Tuning a Minibinder Against a Bacterial Nudix Protein

The starting design is a helical minibinder of 65 residues that rests its first and third helices against a bacterial Nudix hydrolase domain-containing protein.

Target sequence: MTLEPDVTQALGVRPSVSAVIFDQRGRLLLQQRSDGGQWGLPGGSVEIGESLAEAARREVLEETGLVVVVRRLIGVYSEPALQVVRYPTGHVWHYVNVCFECGATSGALTTCDETLDLRYFSPRRLPGTLLPNHRVRIADARAGRAAAFIR

Starting binder: SEDLRAAIALIISMFLSNGGGLTVEEAVELARRKLAELPSLSEEDKRFFASVLLRYLRRRMAEAQ

The two are predicted to dock like this:
Amino acid sequence: MTLEPDVTQALGVRPSVSAVIFDQRGRLLLQQRSDGGQWGLPGGSVEIGESLAEAARREVLEETGLVVVVRRLIGVYSEPALQVVRYPTGHVWHYVNVCFECGATSGALTTCDETLDLRYFSPRRLPGTLLPNHRVRIADARAGRAAAFIR
Amino acid sequence: SEDLRAAIALIISMFLSNGGGLTVEEAVELARRKLAELPSLSEEDKRFFASVLLRYLRRRMAEAQ
């Protein structure tokens, strides 16, 4: 998955979600993607018939094996320079991403077919291969601001 | 809880087996019956797990086409 600078390549605009999940030590959960080995937040597209919170809980369960509750809205991310994405199939989409802070209530980390690894990282030592648009969301999650970011 | 762990394990098992050779409808109905056997699992949780499985298997079926 890569950023696409030519916005005219996008097939359309899609809603998506992502989840920031901290452990008890303040480390955040990232997944290593199978489609290029980049690290990112759990998340994905909203499906027909889902609320945003339902999509976040589903994507986290599918990708990580964790059941979570949504705690707060971190921000909404629509800026084309960071949200027009070339998918592994070659399709290009402009994602409007809604990022939540979530808390794990049950489950154990389990990788899916699309995930090479799952790890908690110190926010001060994020992997160099972290997706740049996800780095913005993580920084926003840690900003200490009550109001959600509009980006 | 032990029932939440059992439910999660069931659902993950079904992900890994792509429904165990059943149709999407058959796999979801089997999962619903097994979830019903977990006495401390709420109706909301049962619906959540079944919904997640349904969406997952439909997506996998569409990708295989």

From helix 3, the binder's Phe48, Phe49 and Val52 gather around Leu61 on a target helix, while its Arg55, Arg59 and Arg60 pair with acidic target residues. Helix 1 lies against the target's Glu62, Val67, Ser106, Gly107 and Thr110.

The structures, and every verdict on binding, are computed rather than measured. Each round changes the best binder so far, called the reference, which is replaced only when a variant does better.

1. Does changing leucine 4 to lysine, phenylalanine 15 to tyrosine and arginine 60 to methionine raise binding? The old residues meet the target's Ser106, Glu62 and Asp113, respectively. Prediction: It doesn't; it lowers it sharply. No reliable bound structure emerges. Losing the salt bridge to Asp113 may contribute, but the changes cannot be separated.

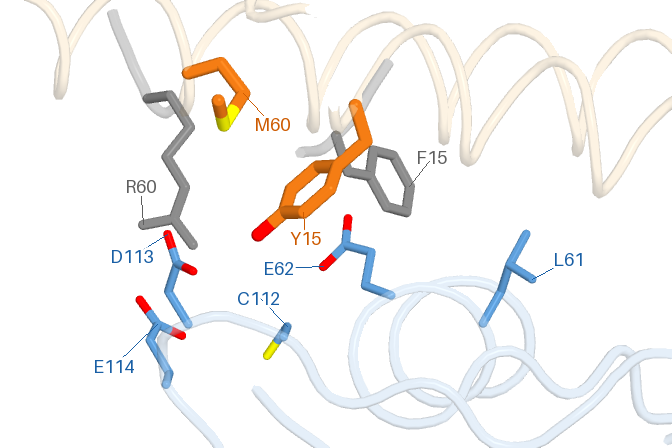
Phenylalanine 15 to tyrosine and arginine 60 to methionine near target Glu62 and Asp113, with old side chains gray, new ones orange and target residues blue. Only one of the repeated predictions is pictured each time, with dashes for its possible hydrogen bonds; the discussion ignores those that don't recur across predictions.

2. Is the leucine 16 to arginine variant worth pursuing? Leu16, on helix 1, has no lasting contact with the target. Prediction: Yes, it binds far better and becomes the reference. Arg16 only grazes the target's Thr110 and Thr111, which hardly explains so large a gain. A long, positive side chain may suit this polar loop and its acidic surroundings better than leucine does.

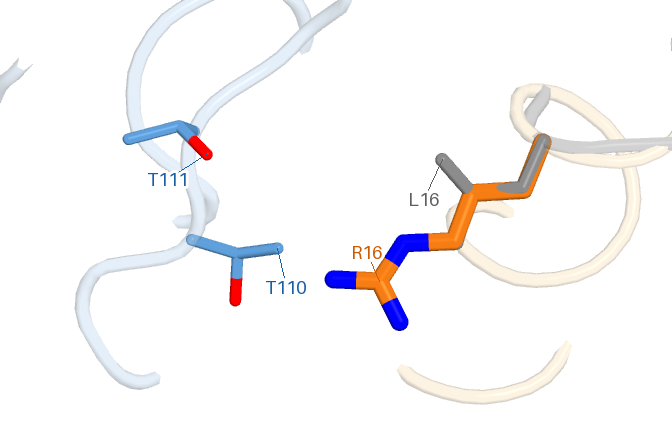
Leucine 16 to arginine beside target Thr110 and Thr111.

3. Is binding tighter, looser or the same with leucine 4 to phenylalanine and valine 52 to asparagine? Leu4 rests on the target's Ser106, and Val52 on its Arg58 and Leu61. Prediction: Much looser. The binder cannot be placed with confidence. A polar amide may be unwelcome against the target's leucine, though the bulkier residue 4 could also be responsible.

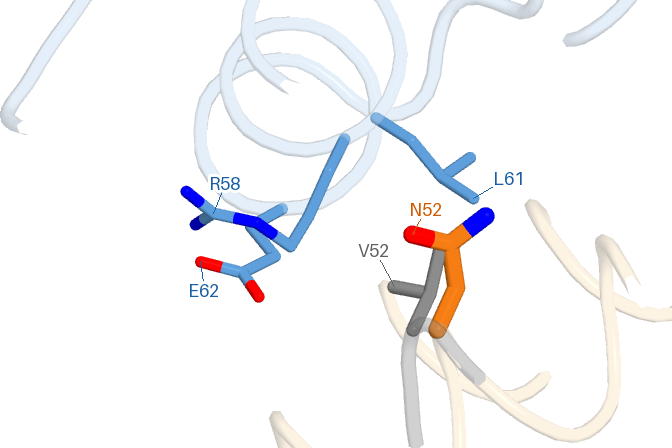
Valine 52 to asparagine beside target Arg58, Leu61 and Glu62.

4. Is changing phenylalanine 48 to aspartate and arginine 55 to histidine harmful or helpful? Phe48 covers the target's Arg57, Arg58 and Leu61, while Arg55 forms salt bridges with its Glu47 and Glu50. Prediction: Very harmful, apparently. There is no dependable complex to inspect, but giving up both a hydrophobic ring and a positive charge is a plausible cause.

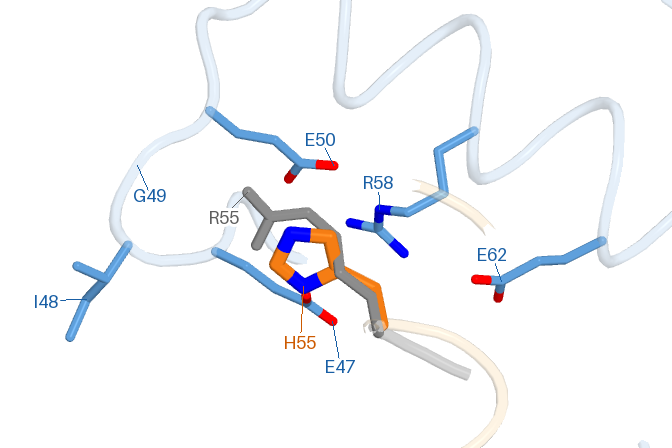
Arginine 55 to histidine, laid onto the reference's pose, near target Glu47, Glu50 and Arg58.

5. Does phenylalanine 48 to tryptophan, on its own, raise binding? The existing ring lies across Arg57, Arg58 and Leu61 of the target helix. Prediction: It doesn't; binding falls steeply. Trp48 keeps the contacts with Arg57 and Leu61 but not Arg58, and the binder's Val52 loses its hold on Leu61. The larger ring probably disturbs the fit of its neighbor.

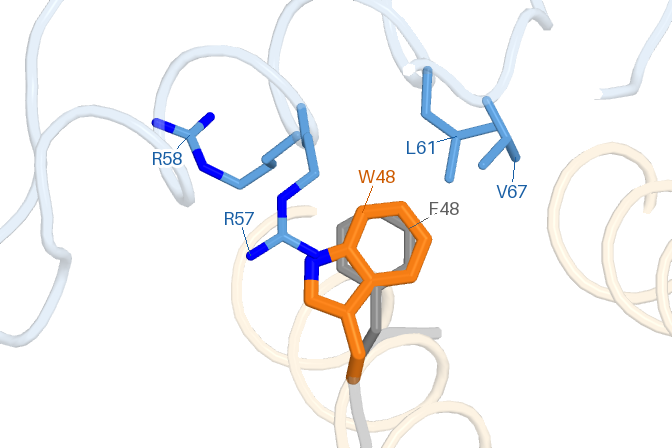
Phenylalanine 48 to tryptophan beside target Arg57, Arg58, Leu61 and Val67.

6. Is a variant with leucine 4 to serine, phenylalanine 48 to glutamine and arginine 60 to phenylalanine worth pursuing? The originals touch the target's Ser106, its helix around Leu61, and its Asp113, respectively. Prediction: No, it binds far worse. Its placement is uncertain, and the loss could reflect reduced hydrophobic packing, the missing salt bridge, or both.

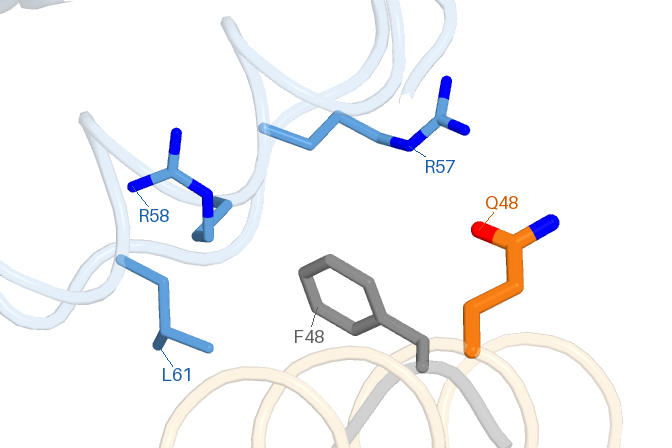
Phenylalanine 48 to glutamine beside target Arg57, Arg58 and Leu61.

7. What is the verdict on isoleucine 8 to glutamate with phenylalanine 48 to tyrosine: tighter, looser or the same? Ile8 sits on the target's strand residues Val67 and Ser106, and Phe48 on its helix. Prediction: Far looser. No convincing binding mode appears. Burying a charge against valine is probably costly, and tyrosine's extra hydroxyl may be too.

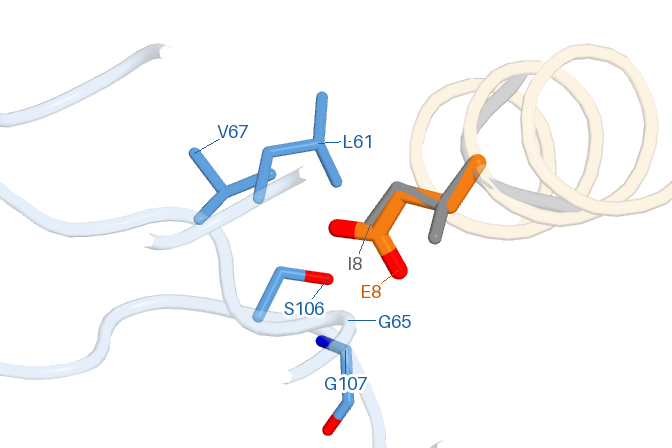
Isoleucine 8 to glutamate, laid onto the reference's pose, near target Val67 and Ser106.

8. Is pairing phenylalanine 15 to asparagine with arginine 55 to glutamate harmful or helpful? Phe15 leans on the target's Glu62, and Arg55 pairs with its Glu47 and Glu50. Prediction: Strongly harmful, it seems. The binder finds no clear position. Reversing the charge beside these glutamates likely causes repulsion, although the missing ring may matter as well.

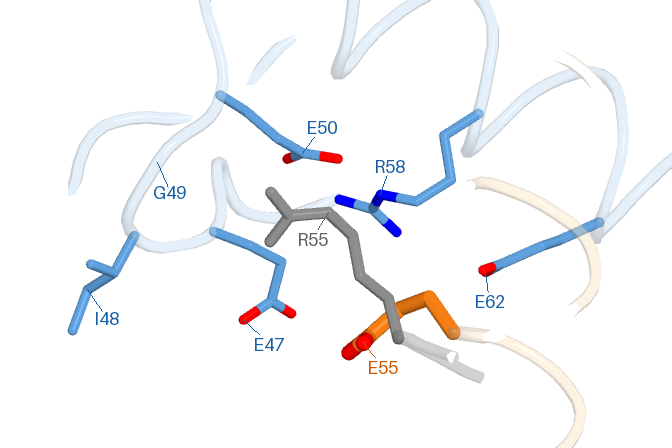
Arginine 55 to glutamate near target Glu47, Glu50 and Arg58.

9. Does binding rise with phenylalanine 48 to leucine, arginine 55 to lysine and arginine 59 to glycine? Phe48 meets the target around Leu61, Arg55 bridges its Glu47 and Glu50, and Arg59 bridges its Glu47 and Glu62. Prediction: It doesn't; it drops a long way. No trustworthy complex results. Glycine cannot form salt bridges and may destabilize helix 3, but the milder substitutions could share the blame.

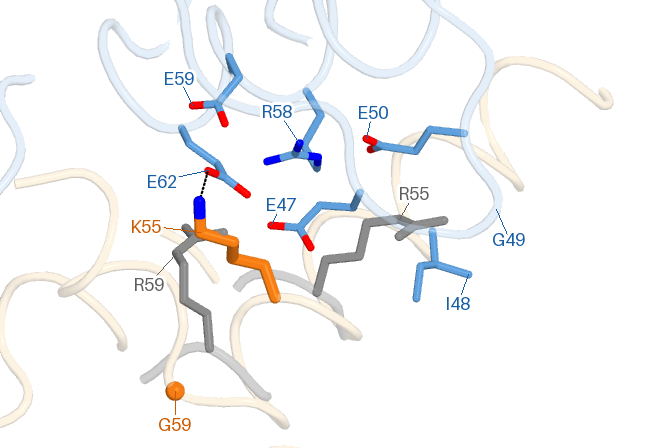
Arginine 55 to lysine and arginine 59 to glycine near target Glu47, Glu50 and Glu62.

10. Is arginine 55 to histidine worth pursuing alone? Besides pairing with the target's Glu47 and Glu50, Arg55 lies against its Arg58 and hydrogen-bonds to its Ile48 backbone. Prediction: No, it binds much worse. His55 still touches Glu50 and Arg58, but the salt bridges and hydrogen bond vanish. The binder's Ile12 and Arg16 gain contacts, while its Phe49 and Arg60 let go of target Val67 and Asp113. Histidine, shorter and mostly neutral, probably lacks the reach and charge this loop needs.

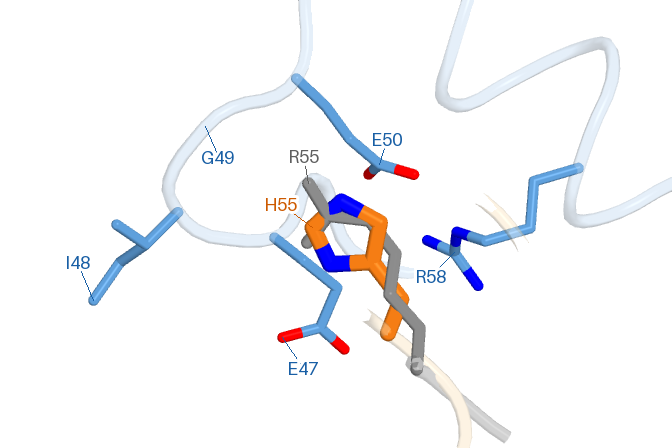
Arginine 55 to histidine near target Glu47, Ile48, Glu50 and Arg58.

11. Do phenylalanine 48 to proline, valine 52 to aspartate and tyrosine 56 to leucine leave binding tighter, looser or the same? Phe48 and Val52 share the target's Arg58 and Leu61, and Tyr56 rests on its Glu62. Prediction: Looser by far. The bound arrangement is unresolved. Proline may distort helix 3, and aspartate would bring charge to a hydrophobic contact.

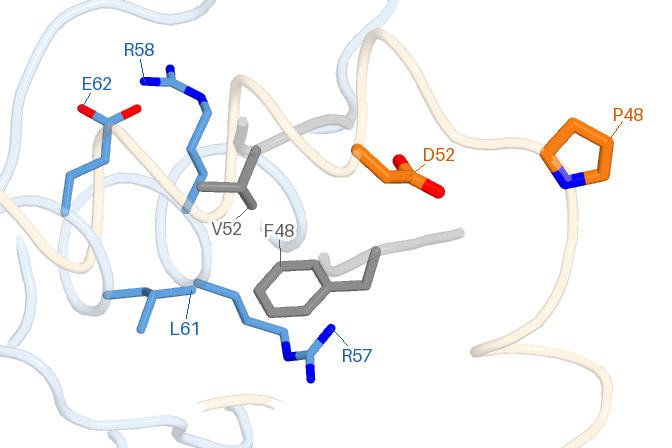
Valine 52 to aspartate and phenylalanine 48 to proline, laid onto the reference's pose, near target Arg58 and Leu61.

12. Is phenylalanine 48 to valine with tyrosine 56 to tryptophan harmful or helpful? Both rings lie on the target helix, the first near Leu61 and the second on Glu62. Prediction: Very harmful, apparently. No credible placement is found. Shrinking one side chain while enlarging the other may spoil the match between the helices.

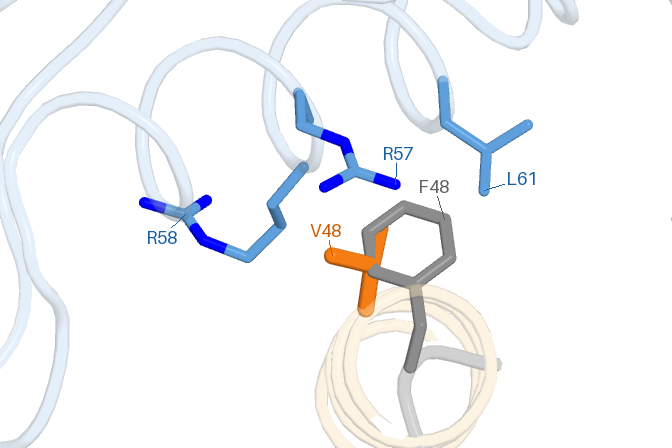
Phenylalanine 48 to valine beside target Arg57, Arg58 and Leu61.

13. Does leucine 4 to histidine with arginine 55 to asparagine raise binding? Leu4 contacts the target's Ser106, and Arg55 engages its loop from Glu47 to Glu50. Prediction: It doesn't; it lowers it greatly. The structure is too uncertain to read, but short, neutral asparagine cannot replace arginine's salt bridges, which may account for much of the loss.

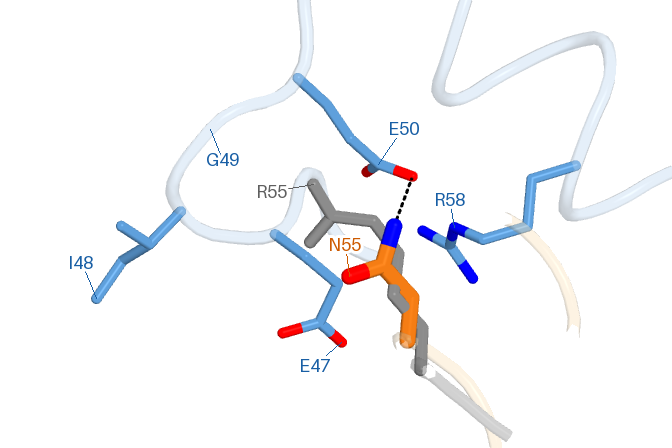
Arginine 55 to asparagine near target Glu47, Ile48 and Glu50.

14. Is a variant with leucine 4 to methionine and isoleucine 12 to valine worth pursuing? Leu4 sits on the target's Ser106, while Ile12 in this reference only brushes its Leu61, Gly65 and Thr110. Prediction: Yes, it binds better, and both changes are carried forward. Met4 lightly touches target Val67 and Ser106, and Val12 skims Thr110. The binder's Phe15 now reaches target Leu61, and its Arg55 adds a hydrogen bond to the target's Gly49 backbone. Together, the changes may let the binder settle more snugly.

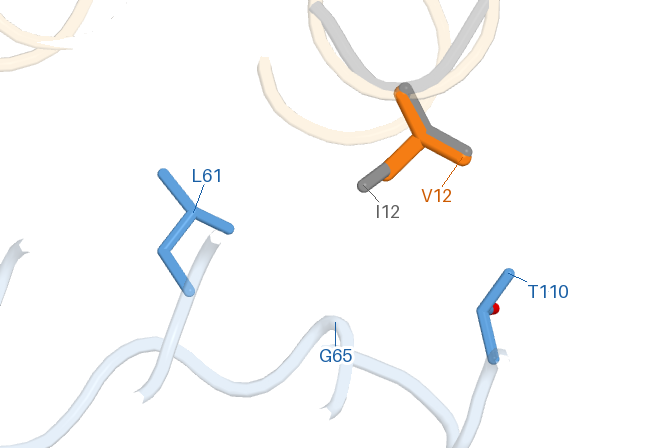
Isoleucine 12 to valine near target Leu61, Gly65 and Thr110.

15. Is binding tighter, looser or the same with arginine 5 to asparagine, arginine 60 to lysine and methionine 61 to glutamate? Arg5 grazes the target's Ser106, Arg60 pairs with its Asp113, and the binder's Met61 makes no persistent contact. Prediction: Tighter, and this variant becomes the reference. Lys60 pairs with target Glu114 instead, Asn5 brushes target Ser106 and Gly107, and Glu61 stays off the interface. The new pairing may help, but no change is isolated.

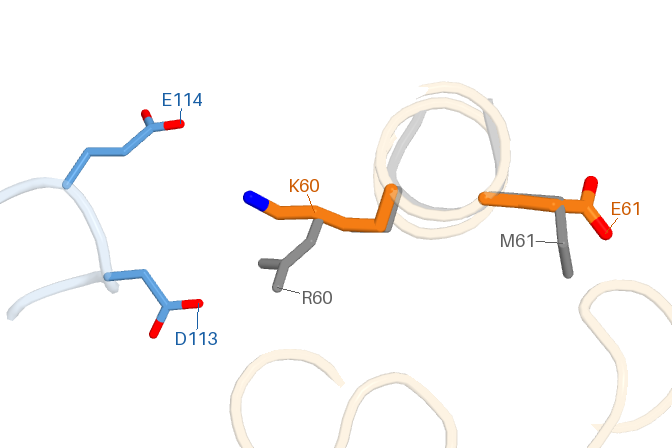
Arginine 60 to lysine and methionine 61 to glutamate, with target Asp113 and Glu114.

16. Is phenylalanine 15 to methionine with glutamate 25 to aspartate harmful or helpful? Phe15 lies on the target's Leu61 and Glu62, while Glu25, on helix 2, has no regular target partner. Prediction: Neither, apparently, so the reference stays. Met15 keeps only Glu62, but the binder's Arg16 gains hydrogen bonds to the backbone of target Glu62 and Thr110 and rests against Cys112. These gains may offset the lost packing.

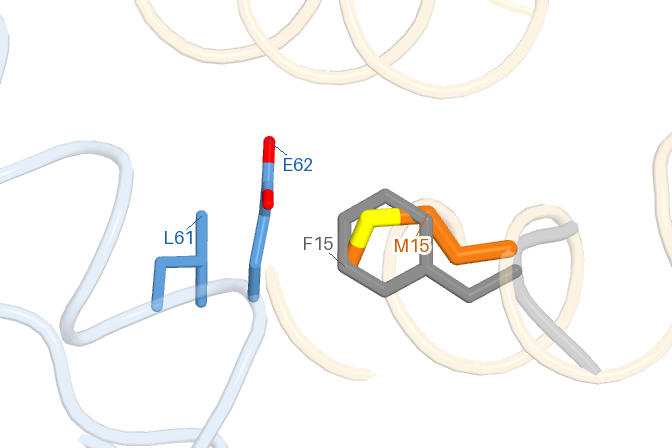
Phenylalanine 15 to methionine beside target Leu61 and Glu62.

17. Does changing phenylalanine 48 to methionine, phenylalanine 49 to tyrosine and valine 52 to methionine raise binding? All three touch the target's Leu61, along with its Arg57, Val67 and Arg58, respectively. Prediction: It doesn't; it lowers it sharply. Met48 has no stable contact, Tyr49 just skims Val67, and Met52 keeps only Leu61. The binder's Arg16 gains contacts, but its Arg55 loses target Glu47 and its Ile8 loses Ser106. This patch seems to need a particular shape as well as hydrophobicity.

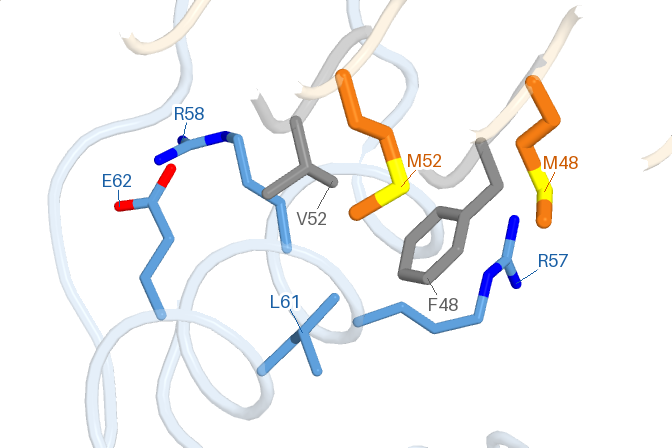
Valine 52 to methionine and phenylalanine 48 to methionine beside target Arg57, Arg58 and Leu61.

18. Is a variant with phenylalanine 15 to methionine, glutamate 37 to glutamine and serine 40 to lysine worth pursuing? Phe15 contacts the target's Leu61 and Glu62, while Glu37 on helix 2 and Ser40 in a loop lie outside the interface. Prediction: Not for binding; it is about unchanged, and the reference stays. Met15 gives up Leu61, and the binder's Arg16 gains the same contacts as in round 16, suggesting the same trade.

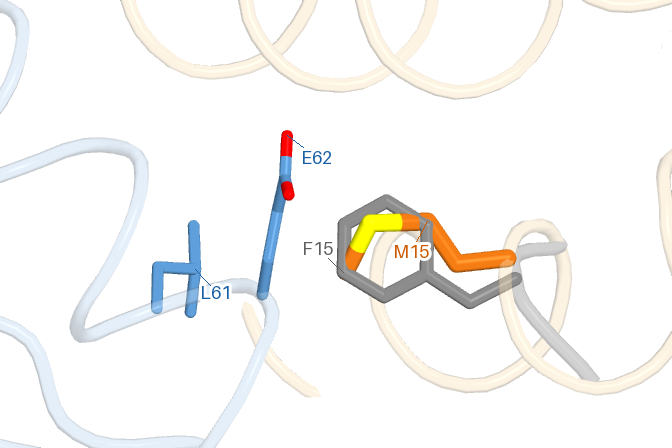
Phenylalanine 15 to methionine with target Leu61 and Glu62.

The best design overall comes from round 15 and is predicted to bind far better than the start. It carries Arg16 from round 2, Met4 and Val12 from round 14, and Asn5, Lys60 and Glu61 from round 15, and its interface is modelled with confidence.

Final binder: SEDMNAAIALIVSMFRSNGGGLTVEEAVELARRKLAELPSLSEEDKRFFASVLLRYLRRKEAEAQ

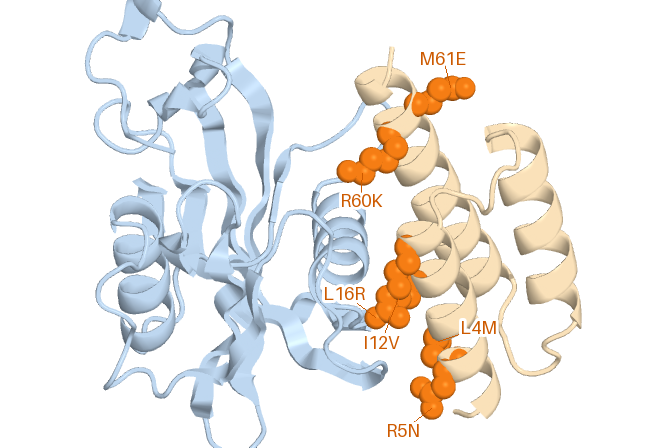
The final complex, with the target pale blue, the binder pale orange and the side chains that differ from the start as orange spheres.

The predictions favor a closely fitted hydrophobic cluster around the target's Leu61, supplied by the binder's Phe48, Phe49 and Val52, with its Ile8 covering target Val67 and Ser106. Phenylalanine looks best at position 48: even tryptophan fares badly, and so does every other replacement tried, though those all come with other changes. The predictions also favor arginine at binder position 55, where it reaches both the acidic side chains and the backbone of the target's Glu47 to Glu50 loop. The binder's Tyr56, Arg59 and Lys60 meet target glutamates too, though their separate worth is untested.

On helix 1, arginine at position 16 gives the clearest predicted gain, and position 15 appears to accept phenylalanine or methionine. Met4 with Val12, and Asn5 with Lys60 and Glu61, are supported only as sets. The predictions argue against resizing the side chains of the helix 3 cluster, putting polar or charged groups into the hydrophobic patch, and removing positive charge opposite the target's acidic loop.